Engineer: The target is a putative nucleotidyltransferase from Cyanophyceae: MNSYKATARRRKQSAIAQTEKRWQQAQIIAQQASNFLRQEYGEIQVILFGSSTQRDRFHLHSDIDLAIKGLPPEHFFKVVAQLQDLSPEFQVDLVQLEYCQNSLHQLILEEGKPL

The starting binder is an antibody Fv: VH: EVKLHQSGAELVNPGASVKISCKAPGYTFDSLIMEWVKQRPGHGLEWIGEIRPLSGLTNYNEKFKDKATFTADTSSNTAYMQLSSLTSDDSAVYYCAKRPVPYWGQGTTVTVSS VL: DIELTQSPSSMYASLGERVTITCKASQDISNKLNWFQQKPGKSPKTLIYHASNLEDGVPSRFSGSGSGQDYSLIISSLEFEDMGIYYCLQSNSLSRTFGGGTKLELK

Predicted starting complex, target first:
């Protein structure tokens, strides 16, 4: 009986530590993505949004959600591929503010973190 | 294209250490991941590991974790790989490479003398 | 580690011929596969990233295709400067791995 509880507690503590490590990595990768985009494509606005903007909403499988403005649309799929190359541990989702639905656009502007 | 410039060839004694440098343009150093790759004559390519100069975070191939050490100096825009306790198996060409938008350095030949 | 099996390990081909080199991964790598060319005495040169994206400055006769575990590098019409060794590299895991290489020689 007590061995089951000790094992479950160790797994929970390990998951909390992994989630904290993943959170810190997500912040680094998001900033690195912003630096990369500006270096390669010039004056591009980059906004982090979704669960990776708030530590208390972040979980072990959270994606990195980025919104951008100012990227020529012919480069979009190339940029998606480049951002996926930043880390194998994260899905990096990319939204162009010029072409997203109005409700998502407003959410990003209200809750997003400029990078 | 980003140009990576590696330090010159090294002839070293068994048991010694060597430190290889890889200089990147400053405008890209905080946006890249620097990787290190080993190529022995007549063999394929082996990934040694990577460093993110922005944060100092490193990831090592398990095979090389006791052999290689990565550092980065943001003031000189230079990444380093130190190889320790050299043996003849460490004689190889070592490349740095960047991502995203992959580009490879020119390579550094390390020869461990007998 | 994720194993990459390249086929063939070496081949001969004639100028103008269509060449196909394959790379099979031991598991799904979600298009996180790069192709590199290495000419004798030179550093590797990236040709294709993320399975099918042509790197800038690479001739349009090169292309990449595939998904899941199965990927191909295609040279639509072989030129003399295409001789060398071709490698695939997966970046789906933290510890990246290379294929064994394919040596391409003139027939």
């Amino acid at each position: 009986m007590n061995s089951y509880k000790a094992t479950a507690r160790r797994r929970k503590q390990s998951a909390i530590a992994q989630t904290e490590k993943r959170w810190q990595q997500a912040q680094i990768i998001a900033q690195q993505a912003s630096n990369f985009l500006r270096q390669e494509y010039g004056e591009i606005q980059v906004i982090l949004f979704g669960s990776s903007t708030q530590r208390d909403r972040f979980h072990l499988h959270s994606d990195i959600d980025l919104a951008i403005k100012g990227l020529p649309p012919e480069h979009f799929f190339k940029v998606v591929a480049q951002l996926q190359d930043l880390s194998p541990e994260f899905q990096v989702d990319l939204v162009q503010l010029e072409y997203c639905q109005n409700s998502l656009h407003q959410l990003i502007l209200e809750e997003g973190k400029p990078l | 294209e980003v140009k990576l410039h590696q330090s010159g060839a090294e002839l070293v004694n068994p048991g010694a250490s060597v430190k290889i440098s890889c200089k990147a343009p400053g405008y890209t150093f905080d946006s890249l991941i620097m990787e290190w790759v080993k190529q022995r004559p007549g063999h394929g390519l082996e990934w040694i590991g990577e460093i993110r100069p922005l944060s100092g975070l490193t990831n090592y191939n398990e095979k090389f974790k006791d052999k290689a050490t990565f550092t980065a100096d943001t003031s000189s825009n230079t990444a380093y790989m130190q190889l320790s306790s050299l043996t003849s198996d460490d004689s190889a060409v070592y490349y740095c490479a960047k991502r995203p938008v992959p580009y490879w350095g020119q390579g550094t030949t390390v020869t461990v003398s007998s | 580690d994720i194993e990459l099996t390249q086929s063939p390990s070496s081949m001969y081909a004639s100028l103008g011929e269509r060449v196909t080199i394959t790379c099979k991964a031991s598991q799904d790598i979600s298009n996180k596969l790069n192709w590199f060319q290495q000419k004798p005495g030179k550093s590797p040169k990236t040709l294709i990233y993320h399975a099918s994206n042509l790197e800038d400055g690479v001739p349009s006769r090169f292309s990449g295709s595939g998904s899941g575990q199965d990927y191909s590098l295609i040279i639509s019409s072989l030129e003399f400067e295409d001789m060398g060794i071709y490698y695939c590299l997966q970046s789906n895991s933290l510890s990246r791995t290379f294929g064994g290489g394919t040596k391409l020689e003139l027939k």

Where does it sit?

Analyst: The site spans two helical stretches of the target, Gln25 to Glu40 and Lys78 to Leu86, and the loop from Ser87 to Glu89. Numbering is sequential along each chain, without an antibody scheme. All structures and outcomes here come from comparing computed predictions, not from measurement.

Engineer: Heavy-chain Ser31 rests against target Asn35 and Phe36. What happens to binding when the binder carries S31I?

Analyst: Binding probably deteriorates, so serine stays. The variant cannot be placed reliably on the target, which leaves no new contacts to interpret. A branched side chain may be too bulky this close to the helix.

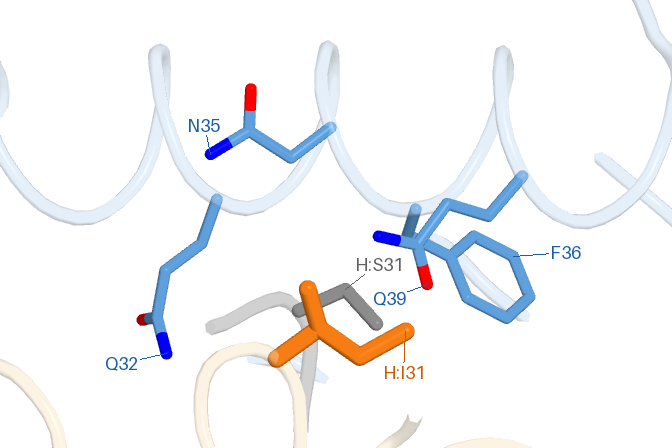
Heavy-chain S31I, with the old side chain in gray, the new one in orange, and target Gln32, Asn35, Phe36 and Gln39 in blue. In every panel, a dashed line is a polar contact in that particular model; the text counts only contacts that most of the models share.

Engineer: Heavy-chain Tyr27 lies against target Gln39, and light-chain Leu94 against target Pro88 and Glu89. Does binding survive Y27N/L94Y intact?

Analyst: Yes, and it is predicted to improve, making this the running best. Light-chain Tyr94 keeps both loop contacts and adds a hydrogen bond to target Glu89. Heavy-chain Asn27 only grazes target Gln39, which heavy-chain Thr28 now covers. The new bond may help, but this trial cannot separate the two substitutions.

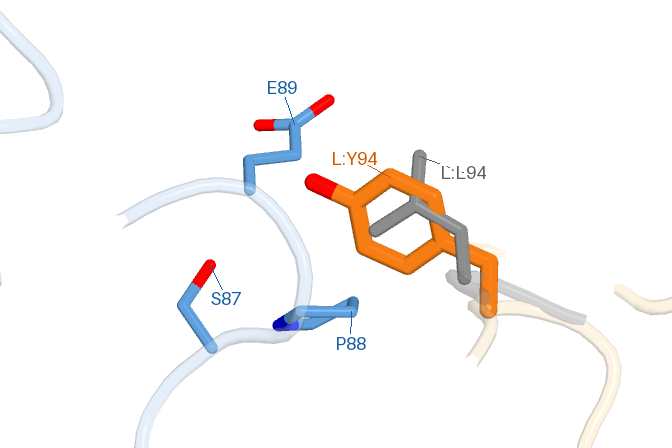
Light-chain L94Y beside target Ser87, Pro88 and Glu89.

Engineer: On this new background, heavy-chain Ser31 still meets target Asn35 and Phe36. Would the S31I variant be predicted to bind weaker than the running best, or stronger?

Analyst: Much weaker, by the prediction. Again no dependable binding arrangement emerges. Crowding by isoleucine would fit both trials, though no contacts are available to confirm it.

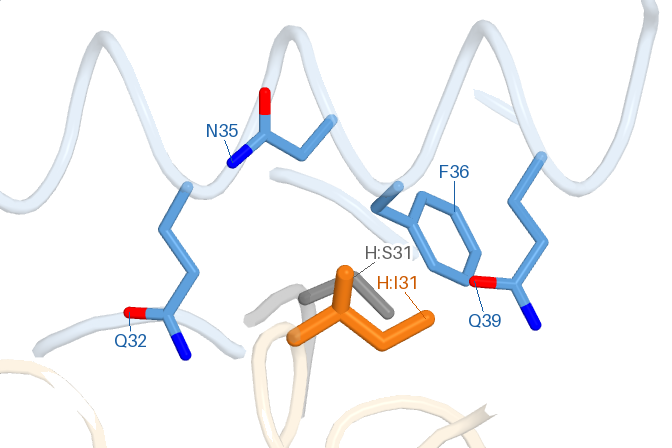
Heavy-chain S31I with target Gln32, Asn35, Phe36 and Gln39.

Engineer: Heavy-chain Arg52 hydrogen-bonds to target Gln32 and the backbone of Leu86. Where does R52Y stand relative to the running best?

Analyst: Far ahead in predicted binding, and it is carried forward. Tyrosine keeps the bond to target Leu86 and settles against Ile29 and Gln32. Its rigid ring probably fills the space between the helices while its hydroxyl reaches the backbone. Meanwhile, heavy-chain Ser31 trades target Phe36 for Gln39, and heavy-chain Val101 leaves target Gln82.

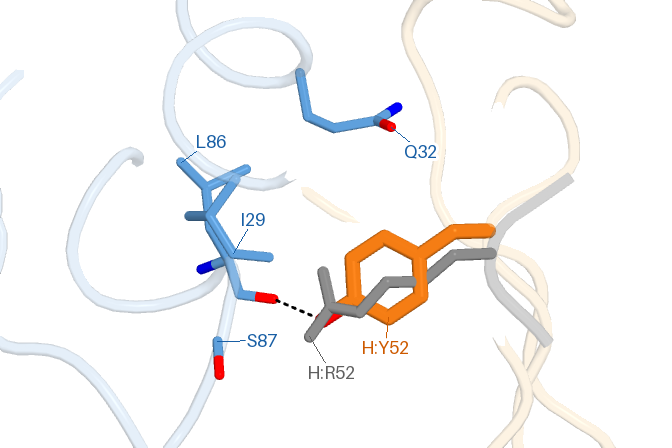
Heavy-chain R52Y among target Ile29, Gln32, Leu86 and Ser87.

Engineer: Light-chain Ser95 has no lasting contact with the target. Is S95P good or bad for binding?

Analyst: Neither, by the prediction, so the running best keeps serine. Proline makes no regular contact either, and the loop seems to tolerate its more restricted backbone.

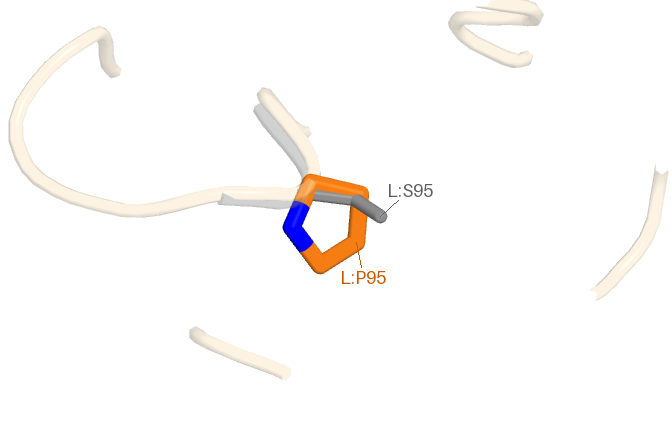
Light-chain S95P, with no target residue near enough to be drawn.

Engineer: Light-chain Tyr94 lies over target Pro88 and Glu89. What happens to binding with Y94H?

Analyst: It probably deteriorates. Histidine only brushes target Pro88 and loses Glu89, suggesting that the smaller ring cannot cover this loop. Farther away, heavy-chain Tyr52 loses its packing against target Gln32, while heavy-chain Ser31 regains target Phe36.

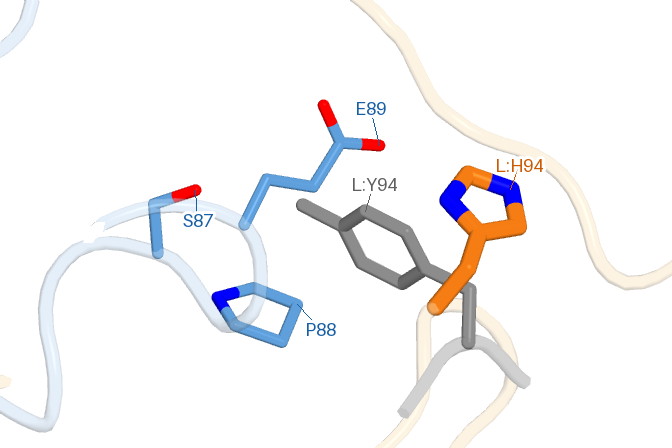
Light-chain Y94H next to target Ser87, Pro88 and Glu89.

Engineer: Heavy-chain Ser31 touches target Asn35 and Gln39, and light-chain Tyr94 still covers target Pro88 and Glu89. Does binding survive S31A/Y94L intact?

Analyst: No, it is expected to weaken, and neither substitution is kept. Alanine holds serine's contacts and adds target Phe36, while leucine reaches only Pro88. Heavy-chain Ile33 also comes away from target Gln32. Losing Glu89 is a plausible cause, as with histidine, but alanine's share is unknown.

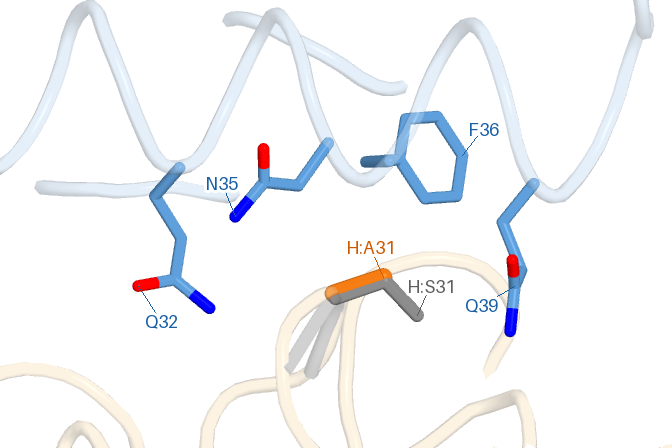
Heavy-chain S31A facing target Gln32, Asn35, Phe36 and Gln39.

Engineer: Heavy-chain Arg99 leans on target Asp85 and hydrogen-bonds to the backbones of Asp85 and Leu86. Would the R99N variant be expected to bind weaker or stronger?

Analyst: Weaker, most likely. Asparagine keeps only the bond to target Leu86, and heavy-chain Tyr52 loses its own bond there. A salt bridge between light-chain Arg96 and target Asp85 also disappears. Light-chain His50 gains bonds to Asp85 and heavy-chain Leu57 meets target Ile28, but these apparently cannot replace the network around arginine.

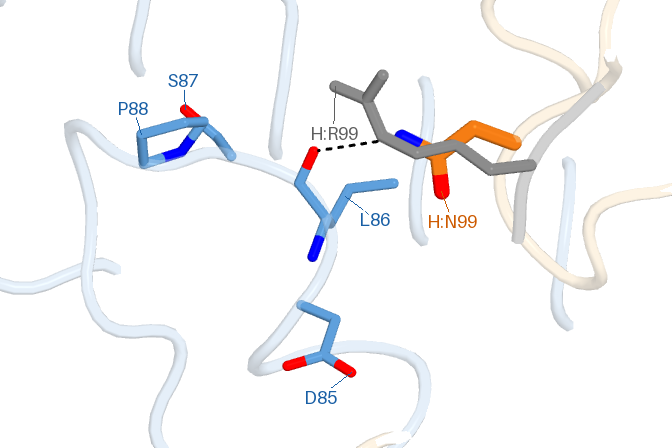
Heavy-chain R99N with target Asp85, Leu86, Ser87 and Pro88.

Engineer: Light-chain Ser93 just skims target Pro88. Where does S93G stand against the running best?

Analyst: Far behind in modelled binding. Glycine skims Pro88 too, but neighbouring light-chain Tyr94 loses its hold on that proline, while light-chain Tyr49 picks up target Lys78. Glycine allows more backbone freedom, so it may loosen the loop that positions Tyr94.

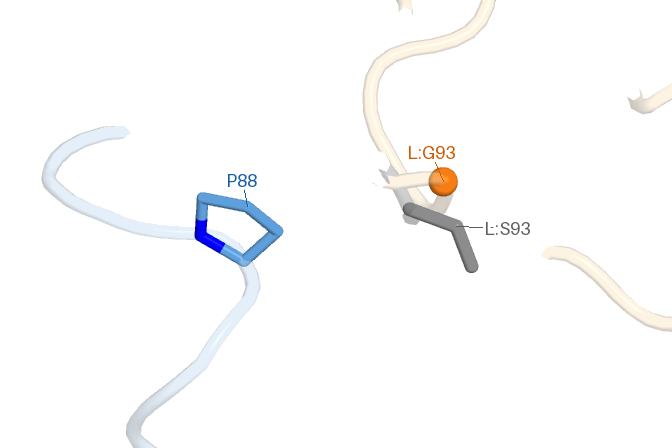
Light-chain S93G near target Pro88.

Engineer: Heavy-chain Asp30 hydrogen-bonds through its backbone to target Gln32 and Asn35. Is D30T good or bad for binding?

Analyst: Good, according to the prediction, and it joins the running best. Threonine keeps only the backbone bond to target Gln32, and heavy-chain Leu54 takes over from heavy-chain Ser31 in packing against target Asn35. These contacts do not clearly explain the gain. Removing a charge or adding a branched side chain may suit the loop.

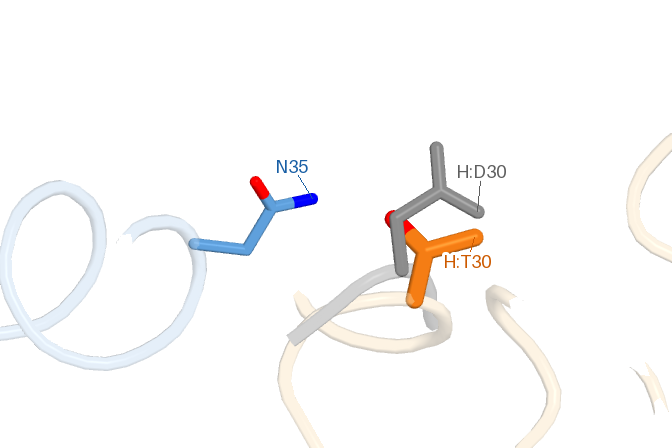
Heavy-chain D30T beside target Asn35.

Engineer: Light-chain Ser91 makes only glancing contact with target Asp85 and Pro88. What happens to binding with S91N?

Analyst: It probably stays level, so serine remains. Asparagine hydrogen-bonds to both the side chain and backbone of target Asp85, and light-chain His50 meets target Gln84. The new bonds may only repay the cost of stripping water from these polar groups.

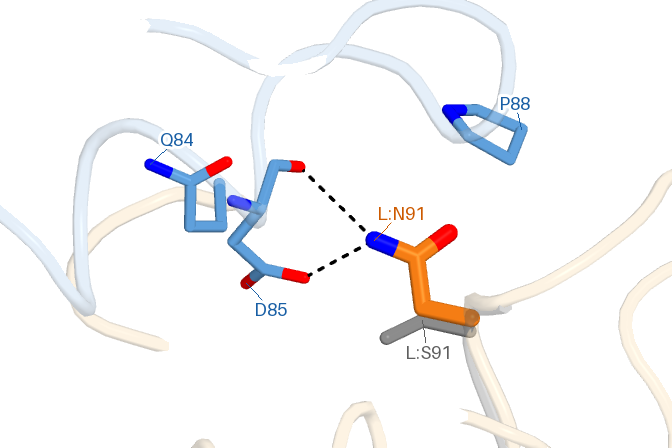
Light-chain S91N with target Gln84, Asp85 and Pro88.

Engineer: Heavy-chain Tyr52 sits against target Ile29 and Gln32 and bonds to the Leu86 backbone. Does binding survive Y52A intact?

Analyst: No, predicted binding weakens. Alanine scarcely reaches target Gln32 and loses the other two contacts, though light-chain Tyr49 gains target Lys78. Removing the ring probably leaves a gap where the binder spanned the two helices.

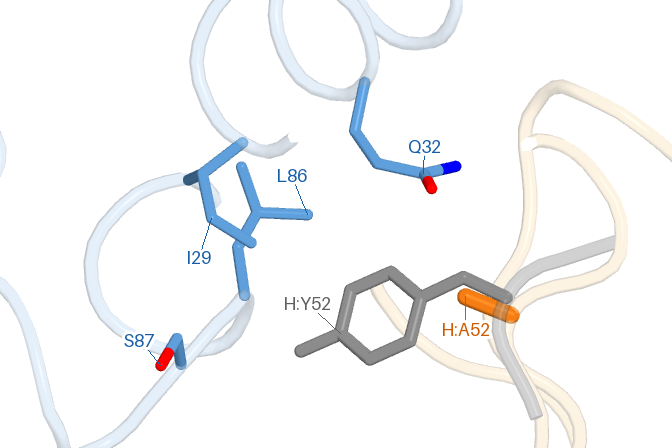
Heavy-chain Y52A among target Ile29, Gln32, Leu86 and Ser87.

Engineer: Heavy-chain Pro100 nestles against target Phe36, Gln82 and Leu86. Is the P100I variant predicted to bind weaker than the running best, or stronger?

Analyst: Weaker, most likely. Isoleucine keeps all three contacts and adds target Asp85, so the contacts alone do not account for it. Proline's ring may hold the loop in a shape that fits this largely hydrophobic patch.

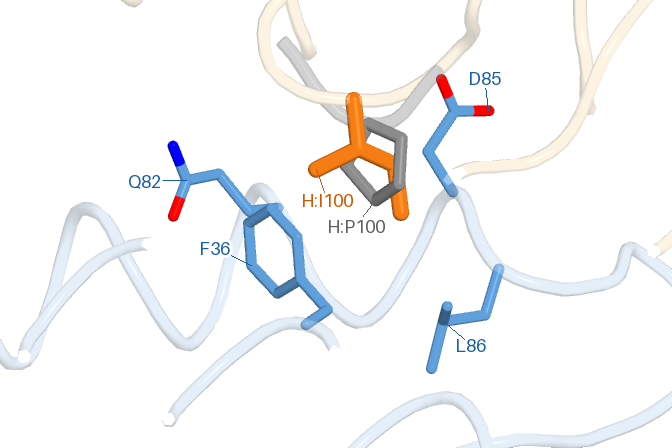
Heavy-chain P100I against target Phe36, Gln82, Asp85 and Leu86.

Engineer: Heavy-chain Arg99 still lies along target Asp85, bonding to its backbone and that of Leu86. Where does R99V stand relative to the running best?

Analyst: Far behind, as computed. Valine makes neither bond and hardly meets target Asp85, and the salt bridge from light-chain Arg96 is lost again. Light-chain Tyr49 gains target Lys78. As with asparagine, a shorter side chain seems unable to hold this helix end, and valine's cannot donate hydrogen bonds at all.

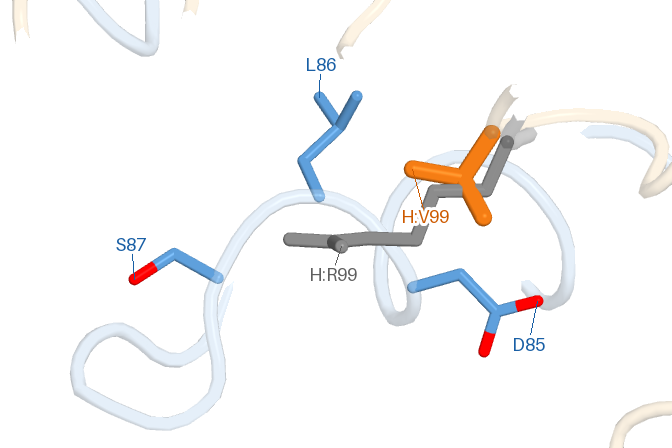
Heavy-chain R99V beside target Asp85, Leu86 and Ser87.

Engineer: Light-chain Lys32 has no consistent partner on the target. Is K32S good or bad for binding?

Analyst: Probably neither, and lysine stays. Serine finds no partner either, which suggests that the length and charge of this side chain matter little to the interface.

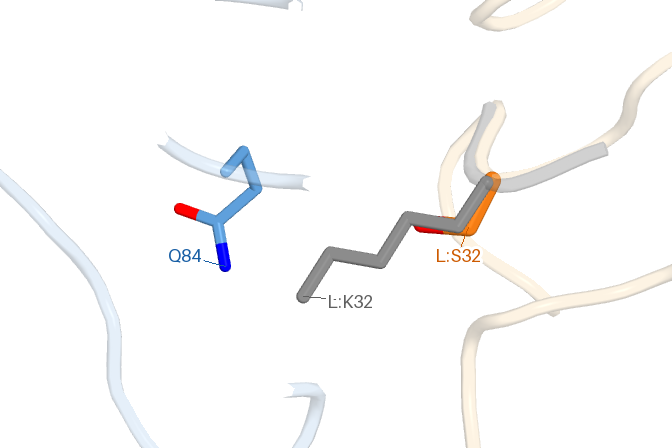
Light-chain K32S near target Gln84.

Engineer: Heavy-chain Tyr52 spans target Ile29, Gln32 and the Leu86 backbone. What happens to binding with Y52N?

Analyst: It probably deteriorates. Asparagine hydrogen-bonds to target Gln32 but loses Ile29 and Leu86. Nearby, heavy-chain Thr30 shifts its bonding from target Gln32 to Asn35, heavy-chain Ser31 moves from target Gln39 to Asn35, and heavy-chain Ile33 leaves target Leu86. A small polar group apparently cannot replace the ring's reach and surface.

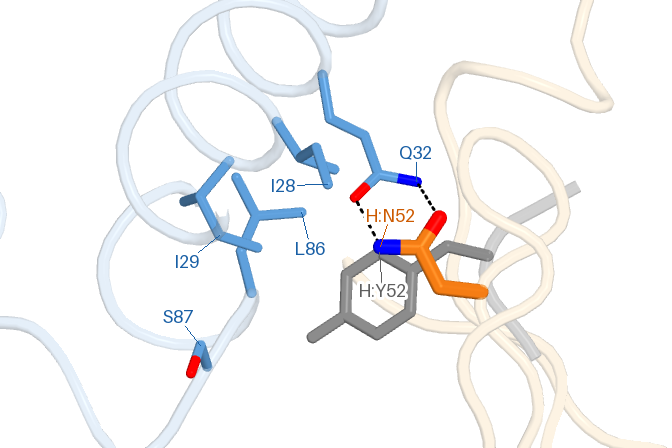
Heavy-chain Y52N with target Ile28, Ile29, Gln32, Leu86 and Ser87.

Engineer: Which design is best overall?

Analyst: The one carrying heavy-chain Y27N/D30T/R52Y and light-chain L94Y. It is predicted to bind far better than the start, and its interface is modelled with confidence. Its sequence is: VH: EVKLHQSGAELVNPGASVKISCKAPGNTFTSLIMEWVKQRPGHGLEWIGEIYPLSGLTNYNEKFKDKATFTADTSSNTAYMQLSSLTSDDSAVYYCAKRPVPYWGQGTTVTVSS VL: DIELTQSPSSMYASLGERVTITCKASQDISNKLNWFQQKPGKSPKTLIYHASNLEDGVPSRFSGSGSGQDYSLIISSLEFEDMGIYYCLQSNSYSRTFGGGTKLELK

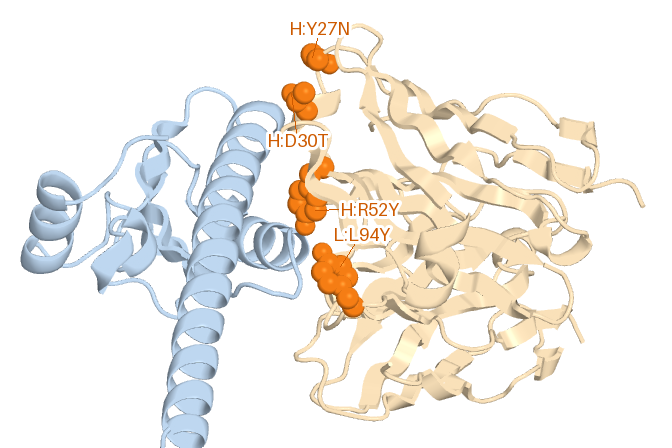
The whole final complex, with the target in pale blue, the binder in pale orange, and side chains that differ from the start as orange spheres.

Engineer: What does this target want from a binder?

Analyst: The predictions favor long side chains that reach the target backbone at Asp85 and Leu86. Heavy-chain Arg99 bonds to both, with light-chain Arg96 pairing with Asp85's charge. At heavy-chain position 52 they favor tyrosine, whose hydroxyl reaches target Leu86 while its ring covers Ile29 and Gln32. They also favor heavy-chain Pro100 against target Phe36 and Leu86, light-chain Tyr94 over target Pro88 and Glu89, and threonine over aspartate at heavy-chain position 30.

They disfavor shorter side chains at heavy-chain positions 52 and 99 or light-chain position 94, isoleucine at heavy-chain positions 31 and 100, and glycine at light-chain position 93. Light-chain positions 32, 91 and 95 tolerate the substitutions tried without a predicted gain, even where new hydrogen bonds form.